A minibinder against a bacterial CENP-V/GFA domain-containing protein

The target was a CENP-V/GFA domain-containing protein from bacteria.

Target sequence: MTYRRYQGSCHCQAVRYEATFDVSAGSNRCNCSICTKARAWFLFVKDADFNLLAGDDVLSNYEWVPPGQDAPGLTYRFCSRCGVRLYASGELEQLGGRFHAIHVPTLDDVDPEELVNAPINYFDQADHVPGRVIFDNRWL

Starting binder sequence: GKSSLQIARELLREFKRRARSRSGKANFRVLRRMLDRVEEAGGDNEFDLEMIITMASFLMRFL

Folding the sequences together gives this model.
Amino acid sequence: MTYRRYQGSCHCQAVRYEATFDVSAGSNRCNCSICTKARAWFLFVKDADFNLLAGDDVLSNYEWVPPGQDAPGLTYRFCSRCGVRLYASGELEQLGGRFHAIHVPTLDDVDPEELVNAPINYFDQADHVPGRVIFDNRWL
Amino acid sequence: GKSSLQIARELLREFKRRARSRSGKANFRVLRRMLDRVEEAGGDNEFDLEMIITMASFLMRFL
Repeated sequence: MTYRRYQGSCHCQAVRYEATFDVSAGSNRCNCSICTKARAWFLFVKDADFNLLAGDDVLSNYEWVPPGQDAPGLTYRFCSRCGVRLYASGELEQLGGRFHAIHVPTLDDVDPEELVNAPINYFDQADHVPGRVIFDNRWL
Repeated sequence: GKSSLQIARELLREFKRRARSRSGKANFRVLRRMLDRVEEAGGDNEFDLEMIITMASFLMRFL
């Protein structure tokens, strides 16, 4: 168990954050429409384990209301200067409120070997897609 | 109150009950494997359980 603090940033460094998590717990990928376009690779932290260090004034937000819902599920945050998506935020009562989905590629100091050796959970949120290149690592 | 393990188990039972589509059933199997791994390791890894709770709760909204 390696519950540790990590630092993350966008490419231009205007946005910087800290997050605390256990790398060995793994991470997630999803093939829903926004995750496909964003090449999303993420892990969750609770609000108490997340700290935005710089760049609140340059972050832009994206939200939409998925079919069958009456509110956005997440607020997606990206750097308005360099375009890099850093994380998304949401609310879940079961977690006591606010949580963040960290875009793993924006982490600066995670050991690549630990990241490669940790499990990746693949979730299916796409419509029927026969033959499945959606889980091919060239597409993710 | 309820432990994180009890919460995770209850969420997966409800998820299984509600998951009628192919995608919902596939996602249940992923969540089940995650919980099985935690239970095989002793059932007390709080961070792993919170990851399962987060993902199950979020995906439940789309069932």

All structures and binding outcomes described here were computer predictions, not measurements.

Round 1. With R61K, binding was predicted to remain about level with the starting design, which was retained. Arg61, on the binder's third helix, had hydrogen-bonded through its backbone to target Gln69, and lysine did the same. A bond made by the main chain probably depended little on which side chain was attached.

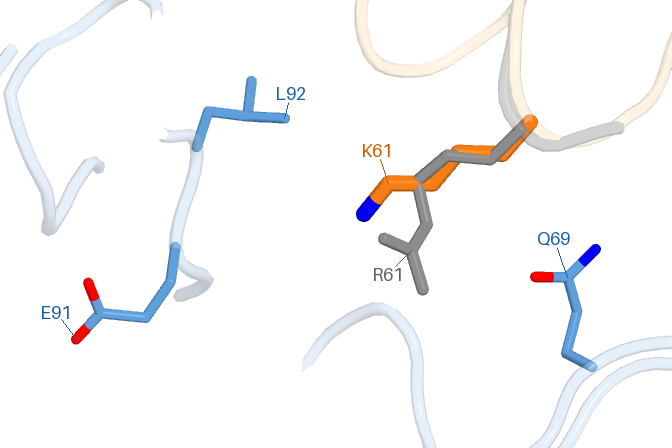
R61K near target Gln69, Glu91 and Leu92, with the old side chain gray, the new one orange and target residues blue. Dashes in these pictures mark polar contacts in a single prediction; the description keeps to bonds found in a majority of the models.

Round 2. Given L59E, the variant was expected to bind about as well as the best design so far, and it was set aside. Leu59, on helix 3, had rested against target Phe123 and Gln125. Glutamate still touched Phe123 and hydrogen-bonded to Gln125, but binder Asn27 lost its own bond to Gln125, so gains and losses may have cancelled.

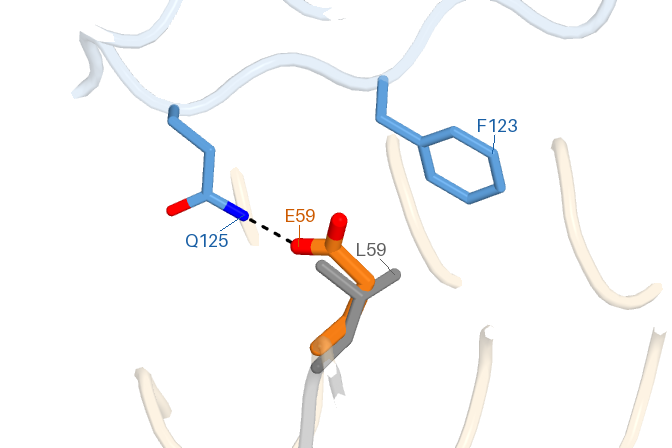
L59E beside target Phe123 and Gln125.

Round 3. The predicted effect of M51Q on binding was strongly positive, and the edit was carried forward. Met51, on helix 3, had lain against target Phe44. Glutamine preserved that contact and added a hydrogen bond to the Phe44 backbone. Similar to methionine in reach but tipped with an amide, it probably helped by satisfying a main-chain polar group. Packing also shifted elsewhere, extending to target Asn28, Gln94 and Leu95 and withdrawing from Pro119.

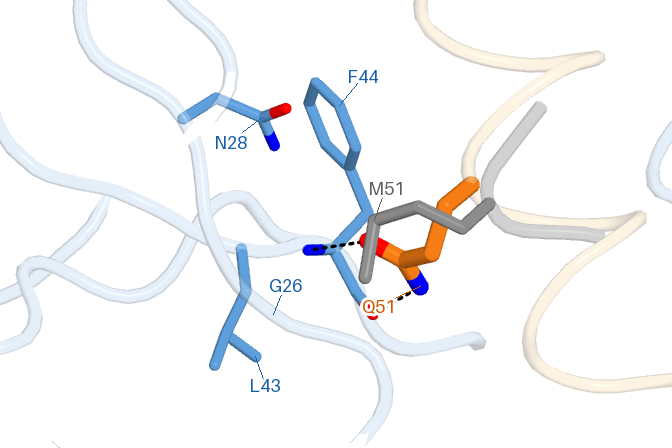
M51Q with target Gly26, Asn28, Leu43 and Phe44.

Round 4. Predicted affinity after R22K was essentially unchanged, and arginine stayed. Arg22, on helix 2, had formed a salt bridge with target Asp124 in the starting design, but in the best design so far it only grazed target Asp127. Lysine made no lasting contact, and apparently there had been little to lose.

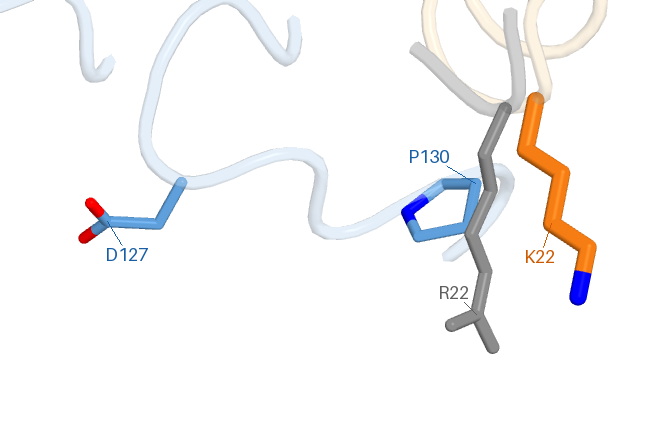
R22K near target Asp127 and Pro130.

Round 5. For L59D, the computed change in binding was negligible, and leucine remained. The short aspartate gave up packing against target Phe123 and hydrogen-bonded to target Gln125, while binder Asn27 again lost its bond there. As with glutamate, Gln125 seemed merely to have changed partners.

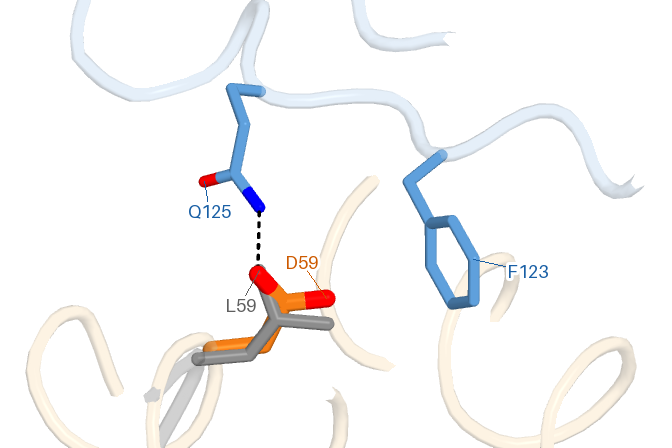
L59D beside target Phe123 and Gln125.

Round 6. The predicted outcome of D48A was a gain of affinity, and the edit joined M51Q in the best design so far. Asp48, on helix 3, had held its negative charge close to that of target Asp22. Alanine only brushed target Ala25, so the benefit more likely came from relieving repulsion than from any contact of its own. Elsewhere, binder Arg37 returned to target Pro119, and binder Ile7 left target Gln94.

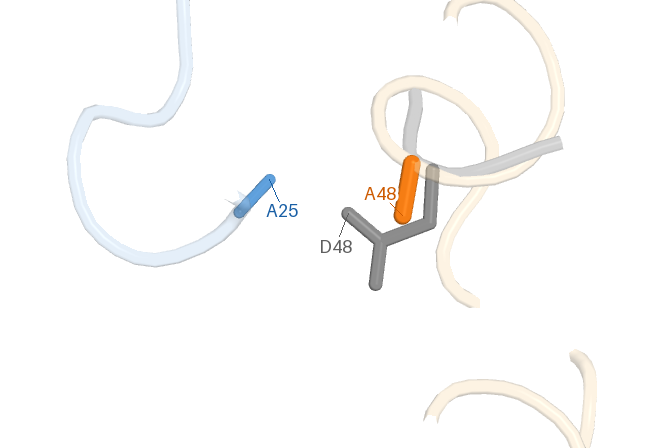
D48A next to target Ala25.

Round 7. With I53V, modelled binding held steady relative to the best design so far, and the edit was not kept. Ile53, on helix 3, had leaned on target Gln94 and Leu95, whereas the smaller valine scarcely reached Gln94. Neighbouring binder residues also lost packing against target Leu92 and Leu95, suggesting that this patch tolerated a looser fit.

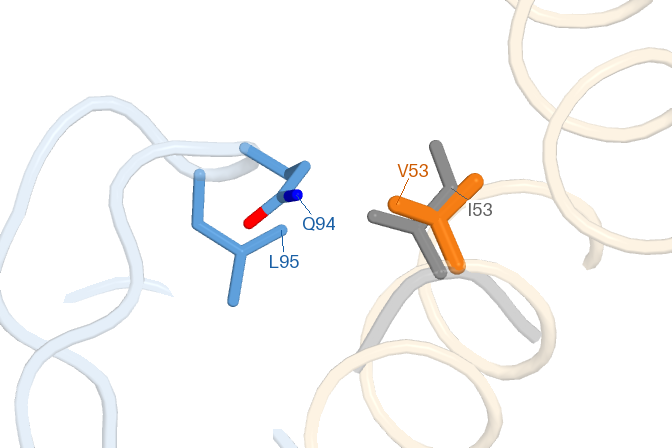
I53V with target Gln94 and Leu95.

Round 8. Given L11V, the variant was expected to match the best design so far in binding, and leucine was retained. Leu11, on helix 1, had made only glancing contact with target Gln94, and valine made none that persisted. The position probably lay too far toward the edge for shortening to matter.

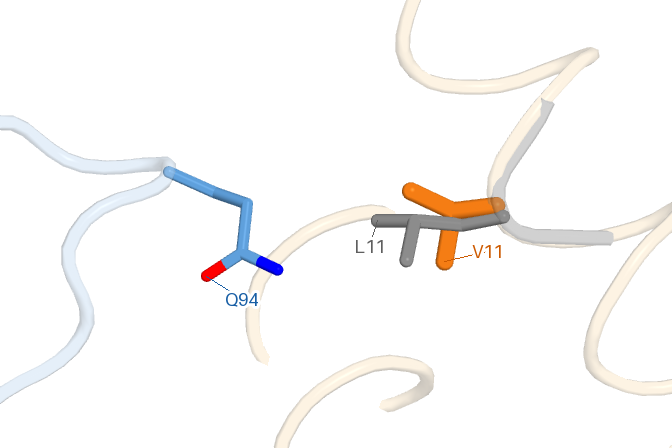
L11V near target Gln94.

Round 9. The predicted effect of S57V/F62Y on binding was neutral, and neither helix 3 edit was adopted. Val57 kept serine's contact with target Leu92 and also reached Gln94. Tyr62 stayed against target Pro66 but lacked phenylalanine's contacts with Gln69 and His128. The edits may have offset each other, or each may have mattered little.

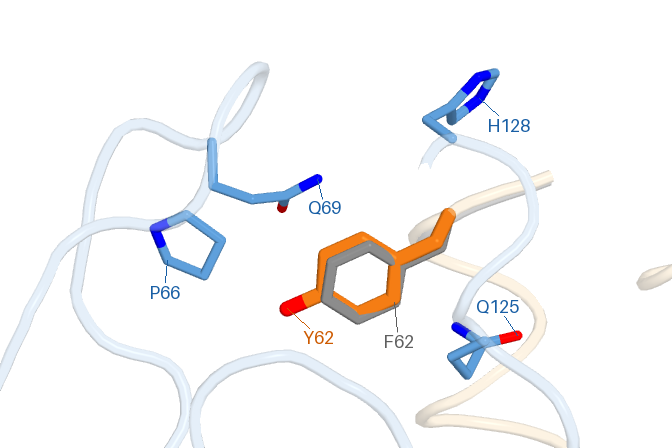
F62Y with target Pro66, Gln69, Gln125 and His128.

Round 10. Modelled affinity after R22N/S23R was about the same, and this helix 2 pair was dropped. Asn22 lost arginine's faint contact with target Asp127. Ser23 had touched target Asp124 and hydrogen-bonded to Asp127, while Arg23 formed a salt bridge with Asp127 and bonded to the backbone of target Ala126. Arginine suited this acidic stretch, but perhaps only replaced polar contacts of similar worth.

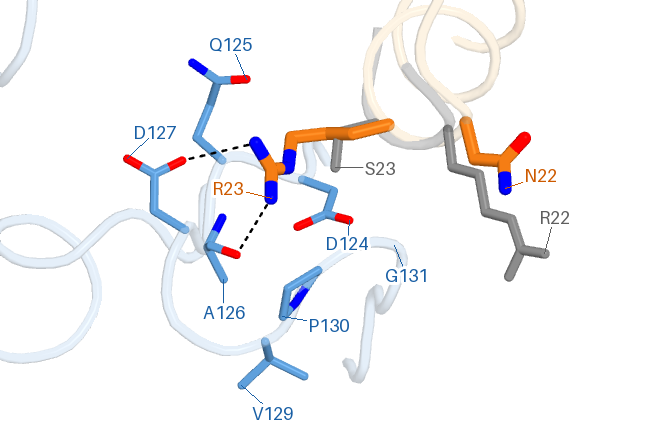
R22N/S23R with target residues including Asp124, Gln125, Ala126 and Asp127.

Round 11. For R22Q/R37K, no appreciable change in binding was computed, and both helix 2 arginines stayed. Gln22, like lysine and asparagine before it, found no stable partner. Lys37 only skimmed target Pro119, against which arginine had rested, suggesting that this contact contributed little.

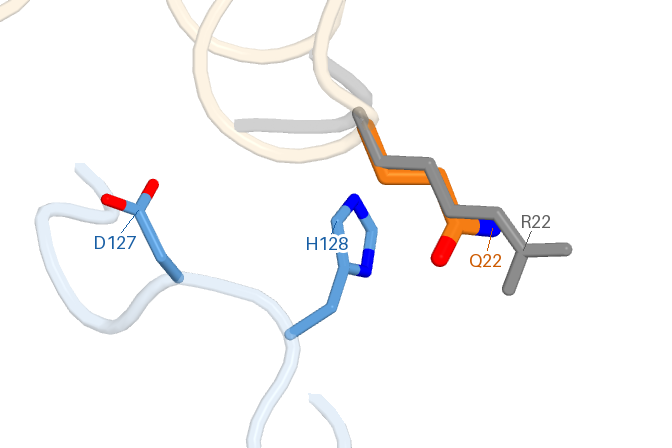
R22Q near target Asp127 and His128.

Round 12. The predicted outcome of L11Q was no real change in affinity, and the edit was left behind. Glutamine, like leucine, hardly met target Gln94. Some hydrogen bonds to target Asp127 and Gln69 disappeared elsewhere without evident cost, perhaps because water could replace them.

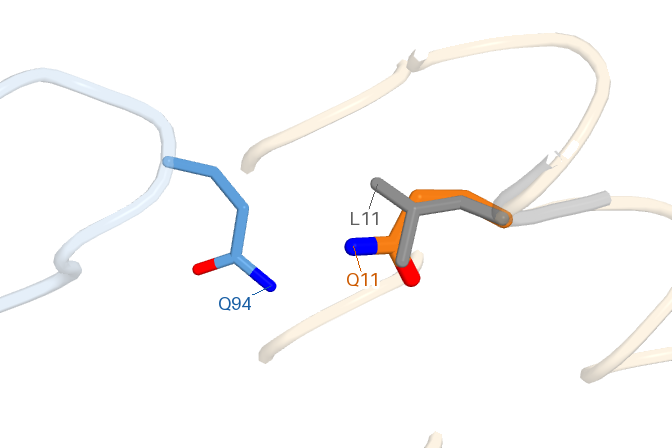
L11Q near target Gln94.

Round 13. With E50W/T54W, binding was predicted to stay level with the best design so far, and neither helix 3 edit was kept. Trp50 gave up glutamate's salt bridge with target Lys46 but lay against Lys46, Leu95 and Gly96. Trp54 retained threonine's contacts with target Phe44 and Phe99, while exchanging Leu92 and Leu95 for Val45 and Lys46. The large rings seemed to redistribute packing without improving it.

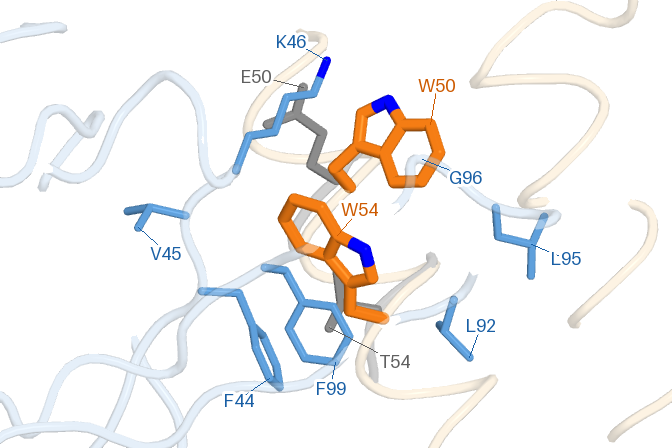
E50W/T54W among target residues including Phe44, Lys46, Leu95 and Phe99.

Round 14. Given R61P, the variant was expected roughly to equal the best design so far in binding, and arginine remained. Arg61 had by then been hydrogen-bonded to target Gln69 and the Ala71 backbone, whereas proline only grazed Gln69. Proline usually disrupts a helix, but so near the binder's end it may have had little to disturb.

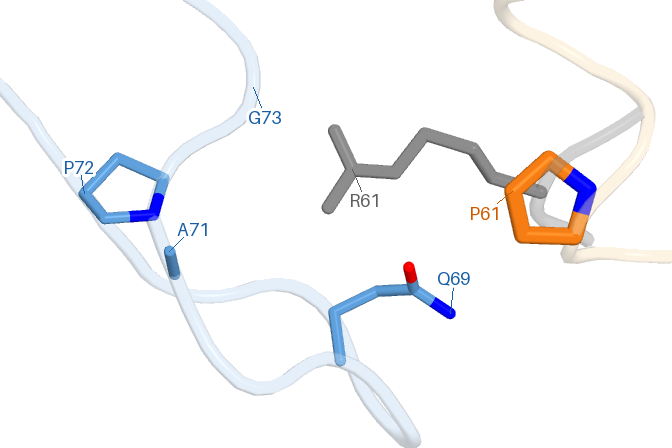
R61P with target Gln69, Ala71, Pro72 and Gly73.

Round 15. The predicted effect of A26Y/F58L on binding was positive, and both edits were carried forward. On helix 2, Ala26 had made no lasting contact, while tyrosine hydrogen-bonded to the backbone of target Tyr122 and settled against Phe123, Asp124 and Phe135. On helix 3, Phe58 had touched target Gly73 and Leu74, while leucine met the hydrophobic cluster of Phe44, Leu92 and Phe99. Either the wider interface or the rearranged packing could have supplied the gain, since neither edit was tried alone.

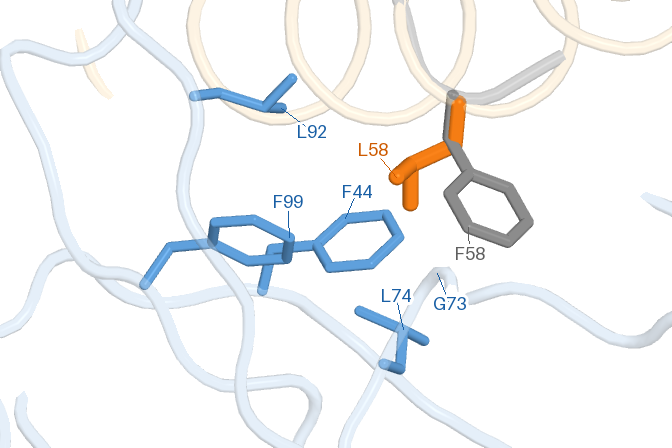
F58L with target Phe44, Gly73, Leu74, Leu92 and Phe99.

Round 16. Computed affinity after Y26R was about unchanged, and tyrosine was retained. Arginine lost the contacts with target Tyr122 and Phe123, but still lay against Asp124 and Phe135 and formed a salt bridge with Asp124. Charge pairing, together with new hydrogen bonds from binder Ser21 and Ser23, may have compensated for the missing ring.

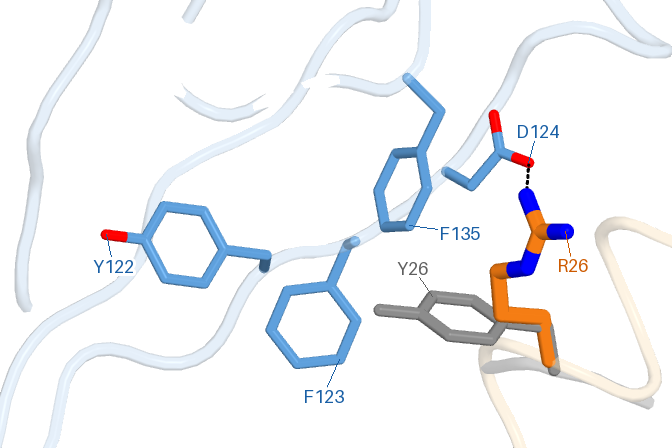
Y26R with target Tyr122, Phe123, Asp124 and Phe135.

Round 17. For F47L/L59F, the computed change in binding was a decrease, and both helix 3 edits were discarded. Phe47 had spanned target Tyr3, Phe21, Asp22 and Ala25, but leucine reached only Tyr3 and Asp22. Phe59 kept leucine's contacts with target Phe123 and Gln125 and added Cys30. Poorer filling at position 47 was a plausible cause, although a cost from extra bulk at position 59 could not be excluded.

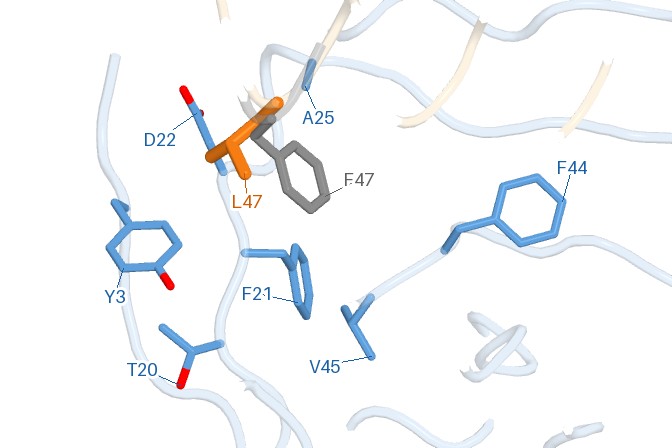
F47L among target residues including Tyr3, Phe21, Asp22 and Ala25.

Round 18. The predicted outcome of S21D was much the same affinity, and serine stayed. Ser21, in a binder loop, had lightly touched target Asp127. Aspartate rested against target His128 and hydrogen-bonded to it, and binder Arg22 regained its salt bridge with target Asp124. The contacts did not explain why no benefit followed.

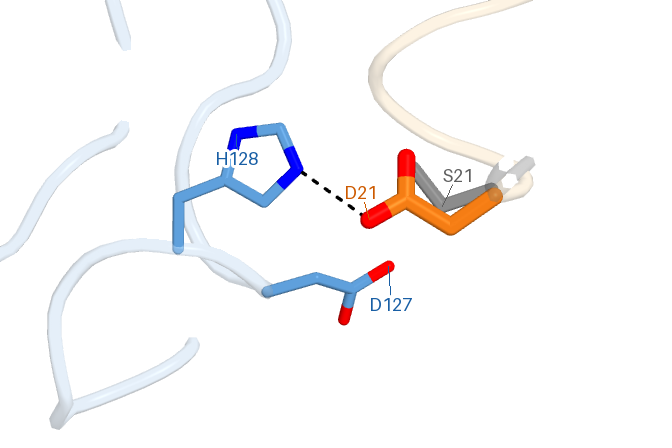
S21D beside target Asp127 and His128.

Round 19. With E50A/F62K, predicted binding persisted at about the level of the best design so far, and the pair was not adopted. Ala50 lost the salt bridge with target Lys46 and most of glutamate's packing, but also removed a like charge near target Asp49, which may have compensated. Lys62 traded phenylalanine's packing against target Pro66 and Gln69 for marginal contacts with Cys32, Gln69 and Gln125.

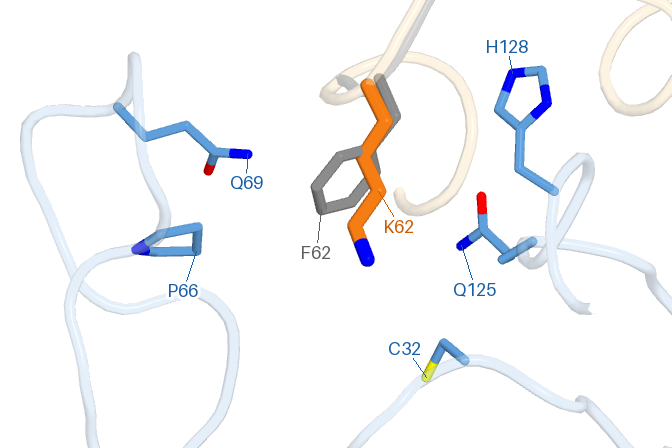
F62K with target Cys32, Pro66, Gln69, Gln125 and His128.

The best design overall carried A26Y/D48A/M51Q/F58L. It was predicted to bind far better than the starting design, and its interface was modelled with confidence.

Final binder sequence: GKSSLQIARELLREFKRRARSRSGKYNFRVLRRMLDRVEEAGGDNEFALEQIITMASLLMRFL

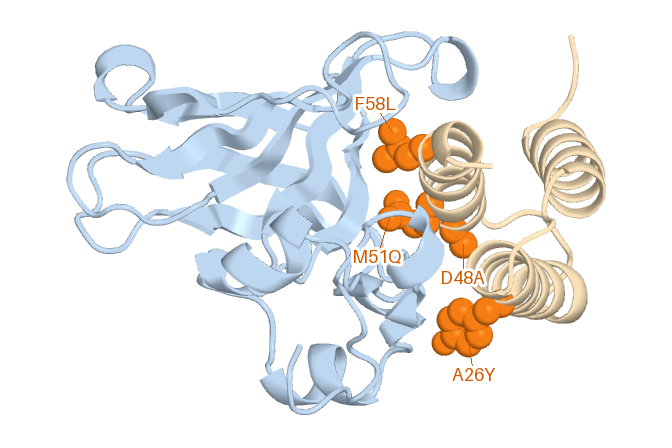
The final complex, with the target pale blue, the binder pale orange and the side chains of A26Y/D48A/M51Q/F58L as orange spheres.

The predictions favored a binder whose third helix covered the hydrophobic surface around target Phe44, Leu92 and Phe99, using Thr54, Met55 and Leu58. The clearest preferences were for glutamine at binder position 51, able to hydrogen-bond to the target's Phe44 backbone, and for a small, uncharged residue at position 48, near target Asp22. An aromatic ring at position 47 appeared to suit the site by target Tyr3 and Phe21. On helix 2, Asn27, Val30 and Leu31 gathered around target Phe123, and position 26 accepted a long side chain with a polar tip, either tyrosine or arginine, in designs that also carried Leu58.

The predictions argued against an acidic residue at binder position 48, and against shrinking Phe47 while enlarging Leu59. They were largely indifferent to the edits tried at positions 11, 21 to 23, 37, 50, 53, 54, 57, 61 and 62, even when salt bridges came or went. What they favored was hydrophobic coverage joined to hydrogen bonds with the target's backbone, and no like charge facing its Asp22.